The starting design was a 71-residue minibinder set against RimM, a bacterial ribosome maturation factor from Pseudomonadota. It met the target with two helices and a trailing loop. Every structure and binding outcome here was computed rather than measured.

Target sequence: MTNEKNSGAEPIVLGALHGAYGLKGWVRVQPFQGTSALLGSKHWQHVLPDGEVRPVELEKAKLHGAGIVAKFQGIDTPEDAAALRGAVALYRKDFPEAEENEYYWVDLIGCDVVNKEGQSIGQVKGMIDNGVHDILNVKRADGKEVLIPFVEDYLAEVNVEAKKIVVDWDPSWD

Starting binder: SVYSLSEVLRMTMEDIKAMTDLELIAALVDVLDYQVEGHEEYEDELQRILEALRREFTRRNGKFYRPVVIQ

The two are predicted to dock like this:
């Protein structure tokens, strides 16, 4: 049934479970892109290797080096922890609230992009991290792409609730 | 595990790009497990493959799952 893929109800995979930490059932979690969403929410979902999604009872999670260690209810031995394989995810509704001037990429994707004169540039297709800047990848109506750095100089307004970004961007700069 | 050590070590970018998201997650988990097991002679290659898998997962969605701040 195609509705399952397109429902918007699927959780967003944020990391992988990979073995025991210590002797009391803590589990190592390798985050894929960052830690703030996982550390800021208790509503973790376990994605099993076969793709089944089940809620998991998170007791505590904390930074450990570049990764996360997590303690789940009922996972109390290194054997239990090692057997817990798969991914961890959050539904979008369970992400922590972003701080002022902070935006999740998932909220920026799909926003309409207009310039200060109200002309449509396109729609955010994705984001790029080039090691220096976060960059909006904007797909124009003609299918061509416009890359706009996500920096104050080019961003007049960001309204993710309205799915609208106003940029200070000259179309001739393409 | 879904992927053996030898299968992981032989993965090409073509193999990685052909994987579904679930296959990428399984491969990521298996590589991480092999790193924990301490396969010293393959440490650099395991790290390179881990990075390739993470880059491909990120490329498909173009998503940062952490907040970004307007600079």
């Amino acid at each position: 049934m195609t509705n399952e893929k397109n429902s918007g109800a699927e959780p967003i995979v944020l990391g992988a479970l990979h073995g025991a930490y210590g002797l009391k059932g803590w589990v190592r979690v390798q985050p894929f892109q960052g830690t703030s969403a996982l550390l800021g929410s208790k509503h973790w979902q376990h994605v099993l290797p076969d793709g089944e999604v089940r809620p998991v009872e998170l007791e505590k999670a904390k930074l450990h080096g570049a990764g996360i260690v997590a303690k789940f209810q009922g996972i109390d031995t290194p054997e239990d922890a090692a057997a817990l394989r798969g991914a961890v995810a959050l539904y979008r509704k369970d992400f922590p609230e972003a701080e002022e001037n902070e935006y999740y990429w998932v909220d920026l994707i799909g926003c309409d992009v207009v310039n200060k004169e109200g002309q449509s540039i396109g729609q955010v297709k994705g984001m790029i991290d080039n090691g220096v800047h976060d960059i909006l990848n904007v797909k124009r109506a003609d299918g061509k792409e416009v890359l706009i750095p996500f920096v104050e100089d080019y961003l007049a307004e960001v309204n993710v609730e309205a799915k609208k970004i106003v940029v200070d961007w000259d179309p001739s700069w393409d | 595990s879904v992927y053996s050590l030898s299968e992981v070590l032989r993965m090409t970018m073509e193999d990685i790009k052909a994987m579904t998201d679930l296959e990428l997650i399984a491969a990521l988990v298996d590589v991480l497990d092999y790193q924990v097991e301490g396969h010293e002679e393959y440490e650099d290659e395991l790290q390179r493959i881990l990075e390739a898998l993470r880059r491909e997962f990120t490329r498909r969605n173009g998503k940062f799952y952490r907040p970004v701040v307007i600079q």

Along the binder's third helix, Leu22, Ile25, Leu28, Val29 and Leu32 formed a nonpolar face against the target, while Asp30 and Asp33 made salt bridges to the target's Arg85. The fourth helix placed Arg54, Phe57 and Thr58 around the target's Phe32 and Gln33. The binder's tail then ran alongside the target, with Val68 and Ile70 making backbone hydrogen bonds to the target's Tyr103 and Asn101.

The first design combined two swaps, L28I and R54L, and was predicted to stabilize the complex. At binder position 28, isoleucine rested against the target's Phe32, as leucine had. At position 54, arginine had donated a hydrogen bond to the backbone of that same phenylalanine, and leucine replaced the bond with a nonpolar contact. The binder's Gln71 also picked up a contact with the target's Val151.

An aromatic residue plausibly prefers hydrocarbon neighbors to a charged one, but the swaps came together, so neither can take the credit alone. Both were kept, and this design became the baseline, the best so far and the one on which further swaps were made.

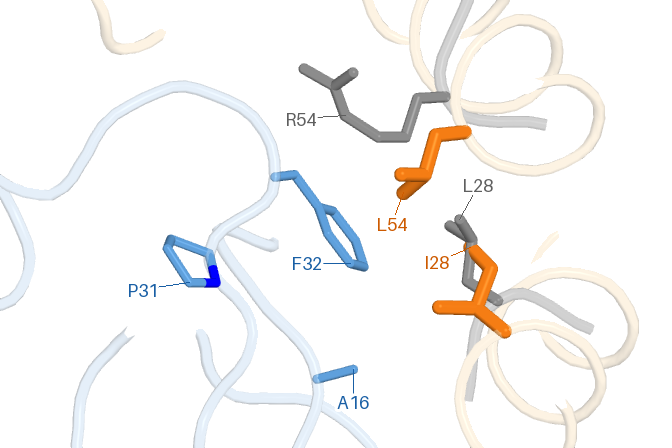
The R54L and L28I swaps, with old side chains in gray, new ones in orange, and the target's Ala16, Pro31 and Phe32 in blue. Dashes in these pictures mark polar contacts in a single prediction; the text follows the consensus of the predictions, so the two can differ.

V36T, compared with the baseline, was predicted to preserve affinity. The binder's Val36, on the third helix, only grazed the target's His18, and threonine did the same. The two side chains have nearly the same shape, and the added hydroxyl apparently had little to act on at the fringe of the interface. Valine stayed.

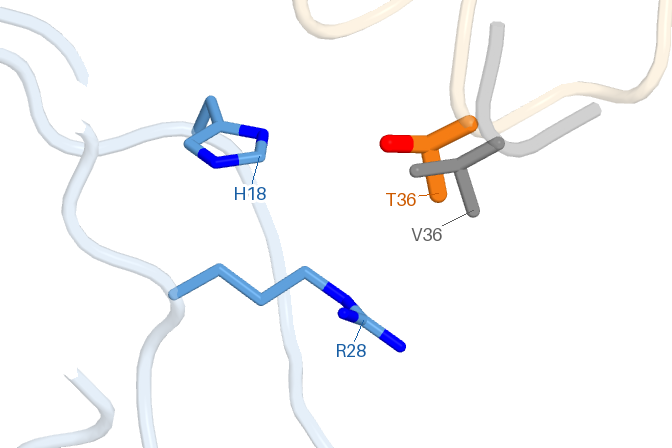
The V36T swap, with the target's His18 and Arg28.

The next design paired L32F with D33K, and in the model it appeared to impair binding severely. In the baseline, the binder's Leu32 lay against the target's His18 and Gln30, and its neighbor Asp33 paired with the target's Arg85. The variant could not be placed reliably on the target, so its new contacts are unknown. A bulky ring might have crowded the leucine's site, and lysine would have brought a positive charge toward an arginine, but this design could not separate the two. Neither swap was kept.

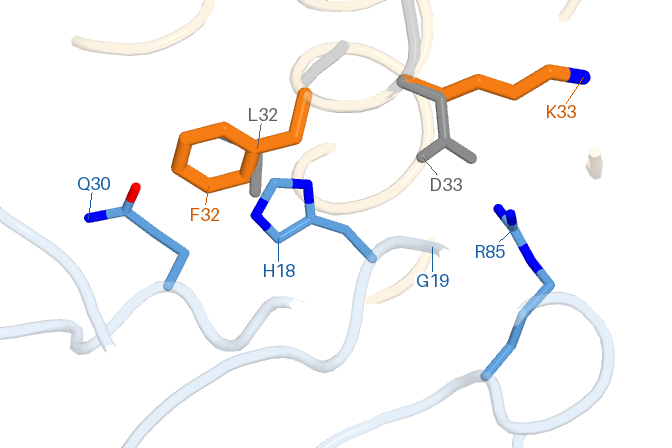
The L32F and D33K variant laid onto the earlier design's pose, with the target's His18, Gly19, Gln30 and Arg85.

Once I28F was introduced, the predicted interaction weakened. The binder's Ile28 had touched the target's Phe32, and the larger phenylalanine reached the target's Ala16 and Gln30 as well. Meanwhile, the binder's Phe57 lost its contact with the target's Val13. The ring may have made room for itself at the expense of the neighboring helix, a reminder that touching more of the target does not guarantee a better fit. The baseline kept isoleucine.

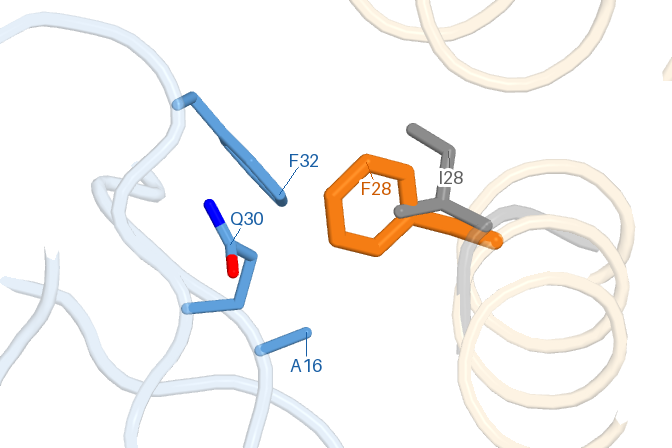
The I28F swap, with the target's Ala16, Gln30 and Phe32.

The D33K variant was set against the baseline on its own, and its computed binding was inferior. The swap removed the binder carboxylate that had formed a salt bridge with the target's Arg85, and the model offered no trustworthy placement for the lysine. Trading an attraction for a likely repulsion is a reasonable explanation. The drop was smaller than when L32F came along too, which suggests that the phenylalanine had added damage of its own. Asp33 remained.

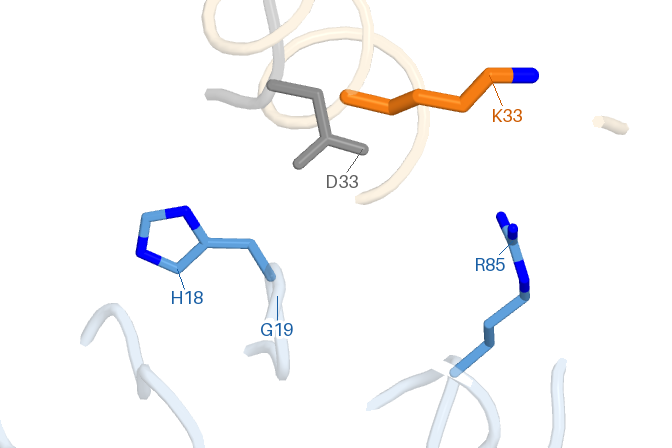
The D33K swap, with the target's His18, Gly19 and Arg85.

F64N left the predicted stability of the complex about the same. In the baseline, Phe64 in the binder's tail leaned on the target's Val106 and shared a backbone hydrogen bond with it. Asparagine sat against the target's Gln33 instead, and the binder's Arg66 lost contact with the target's Trp105. Those changes do not readily explain a neutral result, though this stretch of loop may have had several comparable ways to lie. The swap was not carried forward.

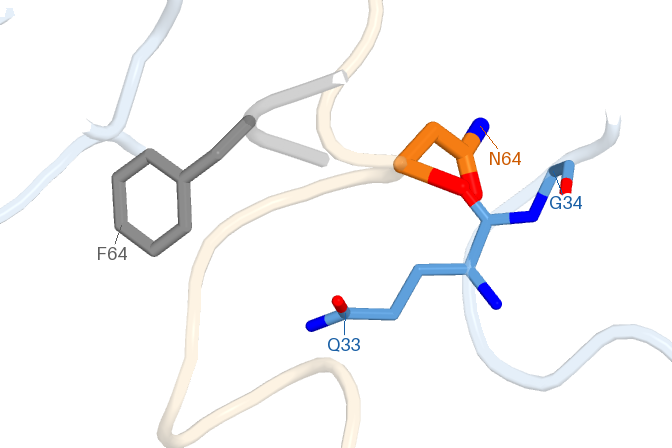
The F64N swap, with the old binder laid onto the new pose and the target's Gln33 and Gly34 drawn.

T58L was predicted to enhance affinity relative to the baseline. On the binder's fourth helix, Thr58 had touched the target's Gln33 and hydrogen-bonded to it. Leucine gave up the bond, kept the contact and extended to the target's Phe32. A hydrogen bond near the surface competes with water and often earns little, so covering more of the aromatic residue was probably the better bargain. Leucine also suits a helix better than threonine does. This design became the baseline.

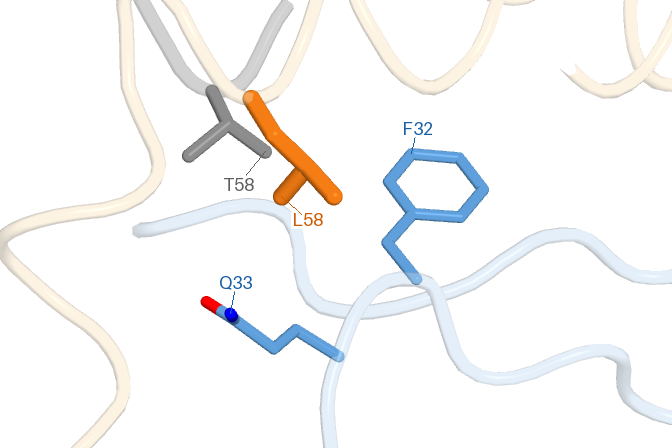
The T58L swap, with the target's Phe32 and Gln33.

When G62S was modeled, it appeared to leave binding unaffected. Gly62, in the loop after the binder's fourth helix, had only brushed the target's Gln33, and serine made similarly faint contact with the target's Trp105. Neither small residue seemed engaged enough to matter, and glycine was retained.

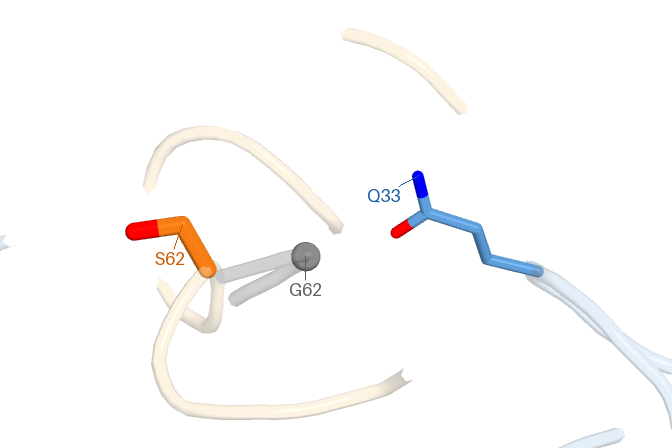
The G62S swap, with the target's Gln33.

With F64L in place, the predicted interaction persisted essentially unaltered. In the current baseline, the binder's Phe64 lay among the target's Lys5, Ile12 and Val106. Leucine touched the target's Val106 and Ile109 and made a backbone hydrogen bond to the former, while the binder's Arg66 gained a backbone bond to the target's Trp105. Both an aliphatic and a polar residue had now matched phenylalanine here, so the position seemed to ask little of its side chain. The baseline did not change.

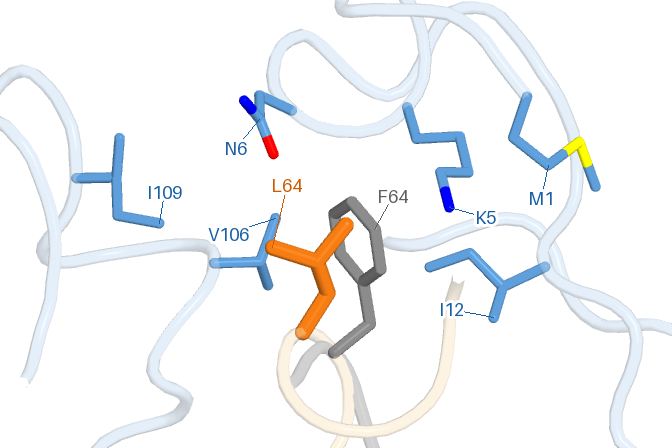
The F64L swap, with target residues including Lys5, Ile12, Val106 and Ile109.

Set against the baseline, the I28Q variant was about indistinguishable in computed binding. Glutamine on the binder's third helix met the target's Phe32 just as isoleucine had. Although its tip is polar, glutamine has a flexible hydrocarbon stem that can lie along a ring. Taken with the earlier phenylalanine result, this suggested that position 28 was more sensitive to bulk than to polarity. Isoleucine stayed.

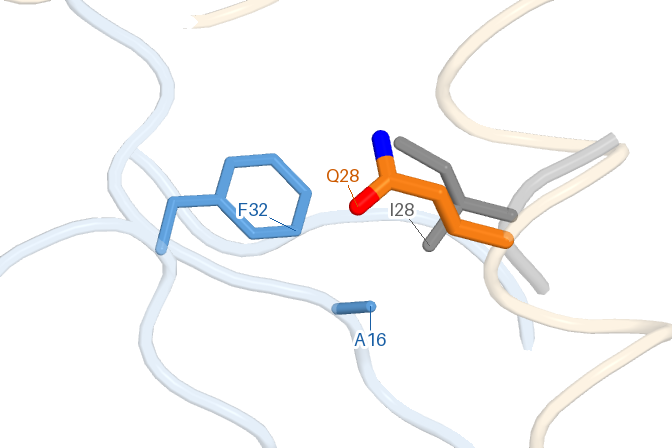
The I28Q swap, with the target's Ala16 and Phe32.

Together, I25F and L32N were predicted to destabilize the complex greatly. The binder's Ile25 had rested on the target's Val13, and phenylalanine spread onto the target's Val47 and Ala87 too. At binder position 32, leucine's snug contact with the target's His18 and Gln30 gave way to an asparagine that touched Ala16 and hydrogen-bonded to His18 and the Leu17 backbone, all on the target.

Contacts changed along the rest of the third helix as well. The binder's Val29 reached the target's Pro49, and the binder's Gln35 engaged the target's His18 and Gln30. However, the binder's Leu22 left the target's Gly51, and its Asp30 lost the salt bridge to the target's Arg85. The helix may have settled into a poorer position that new hydrogen bonds could not pay for, though the blame cannot be assigned to one swap. Both were dropped.

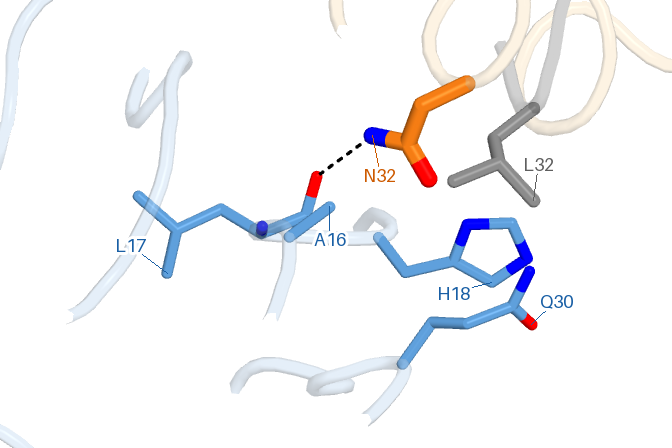
The L32N swap, with the target's Ala16, Leu17, His18 and Gln30.

L22M was expected from the model to preserve the baseline's affinity. Near the start of the binder's third helix, Leu22 had touched the target's Gly51, and methionine kept that contact while adding the target's Val47. One medium-sized nonpolar side chain apparently served as well as the other, and leucine remained.

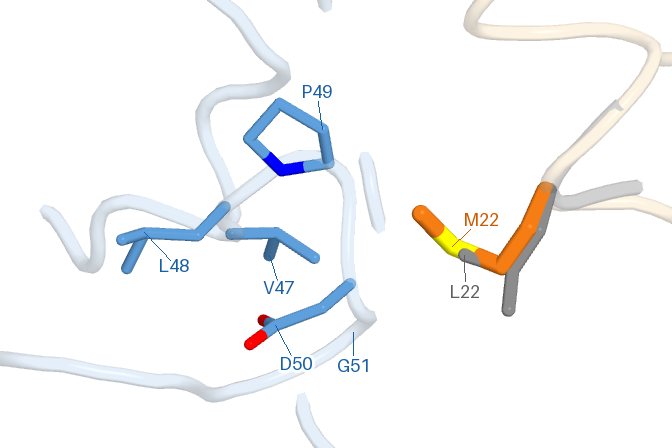
The L22M swap, with the target's stretch from Val47 to Gly51.

The next swap modeled was Y65G, and it appeared to enhance binding. Tyr65 in the binder's tail had lain against the target's Ile12 and Leu14. Glycine gave up those contacts and formed a backbone hydrogen bond with the target's Ala37. Elsewhere, the binder's Val29, Lys63 and Phe64 gained contacts with the target's His18, Gln33 and Trp105, respectively. Glycine takes little room and allows backbone angles that other residues resist, so it may have let the loop settle more comfortably against the target. The swap joined the baseline.

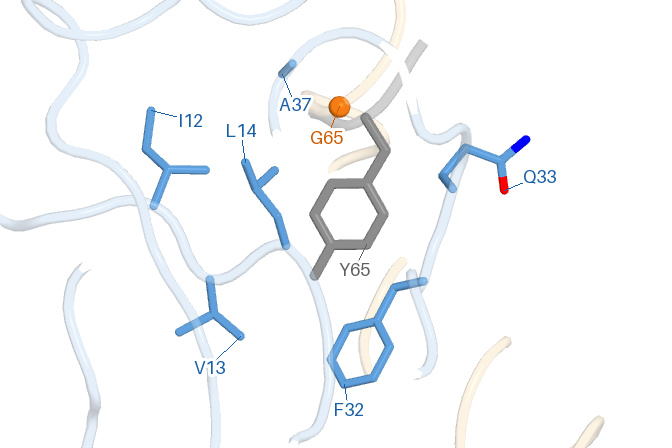
The Y65G swap, with target residues including Ile12, Leu14, Gln33 and Ala37.

Once F57V was introduced, the predicted interaction weakened sharply. From the binder's fourth helix, Phe57 had spanned the target's Val13 and Phe32, whereas valine reached only Phe32. The shorter side chain probably left a gap in the nonpolar part of the interface, and valine is also a weaker helix former. Phenylalanine was retained.

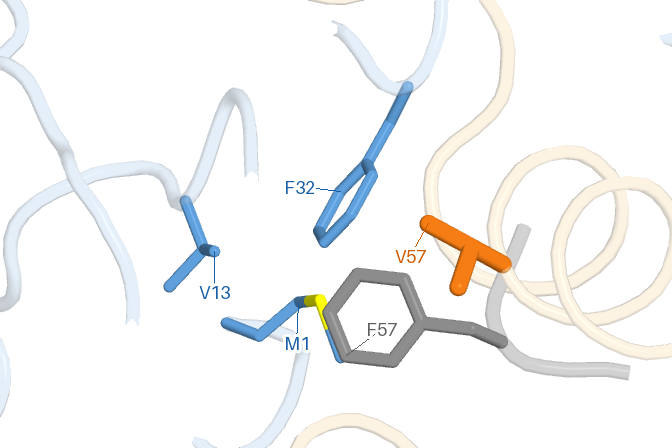
The F57V swap, with the target's Met1, Val13 and Phe32.

The L54I variant was compared with the baseline, and its computed binding was superior. Both isomers sat on the binder's fourth helix against the target's Phe32. In the tail, the binder's Phe64 gained a contact with the target's Lys5, while its Lys63 lost one with the target's Asp129 and its Gly65 lost the backbone bond to the target's Ala37. Isoleucine's branching may have fitted the ring better, but the contacts do not explain the gain. The swap was kept.

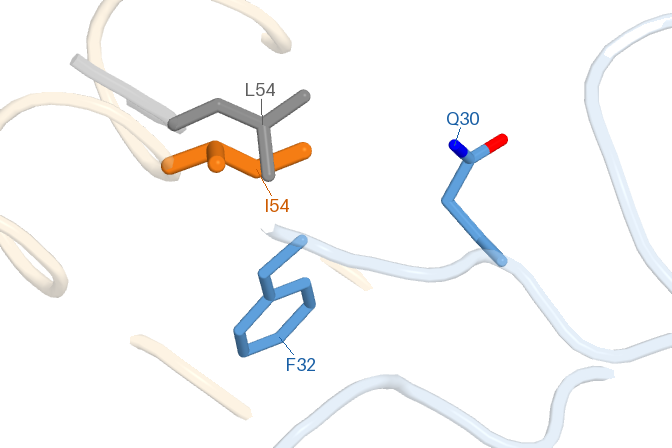
The L54I swap, with the target's Gln30 and Phe32.

That design was the best overall. It differed from the start by L28I, R54I, T58L and Y65G, its interface was modeled with confidence, and its predicted binding was far better than the starting design's.

Final binder: SVYSLSEVLRMTMEDIKAMTDLELIAAIVDVLDYQVEGHEEYEDELQRILEALIREFLRRNGKFGRPVVIQ

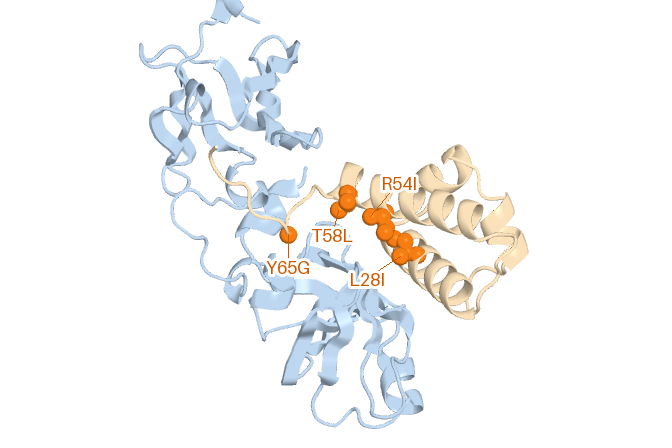
The whole final complex, with the target in pale blue, the binder in pale orange and the side chains that differ from the start as orange spheres.

Against RimM, the predictions favored a nonpolar cluster around the target's Phe32. On the binder, that meant isoleucine at 54, leucine at 58 and a phenylalanine at 57 that also reached the target's Val13, where shrinking to valine was very costly. Binder position 28 accepted isoleucine or glutamine but fared worse with an aromatic ring. Further along the third helix, the favored designs kept Leu32 against the target's His18 and Gln30, and acidic residues at 30 and 33 facing the target's Arg85. Reversing the charge at 33 hurt, and both designs that replaced Leu32 did very poorly, although each carried a second swap.

In the binder's tail, the predictions preferred glycine to tyrosine at 65. In the final model, the binder's Arg66 formed salt bridges with the target's Asp129 and Asp134, and its Val68 and Ile70 combined backbone hydrogen bonds with nonpolar contacts around the target's Tyr103 and Phe150, though no swap tested these three. Binder positions 22, 36, 62 and 64 tolerated the swaps tried. Overall, the models favored covering the target's Phe32 without crowding it, keeping negative charge beside its Arg85, and giving the binder a small, flexible residue partway along its tail.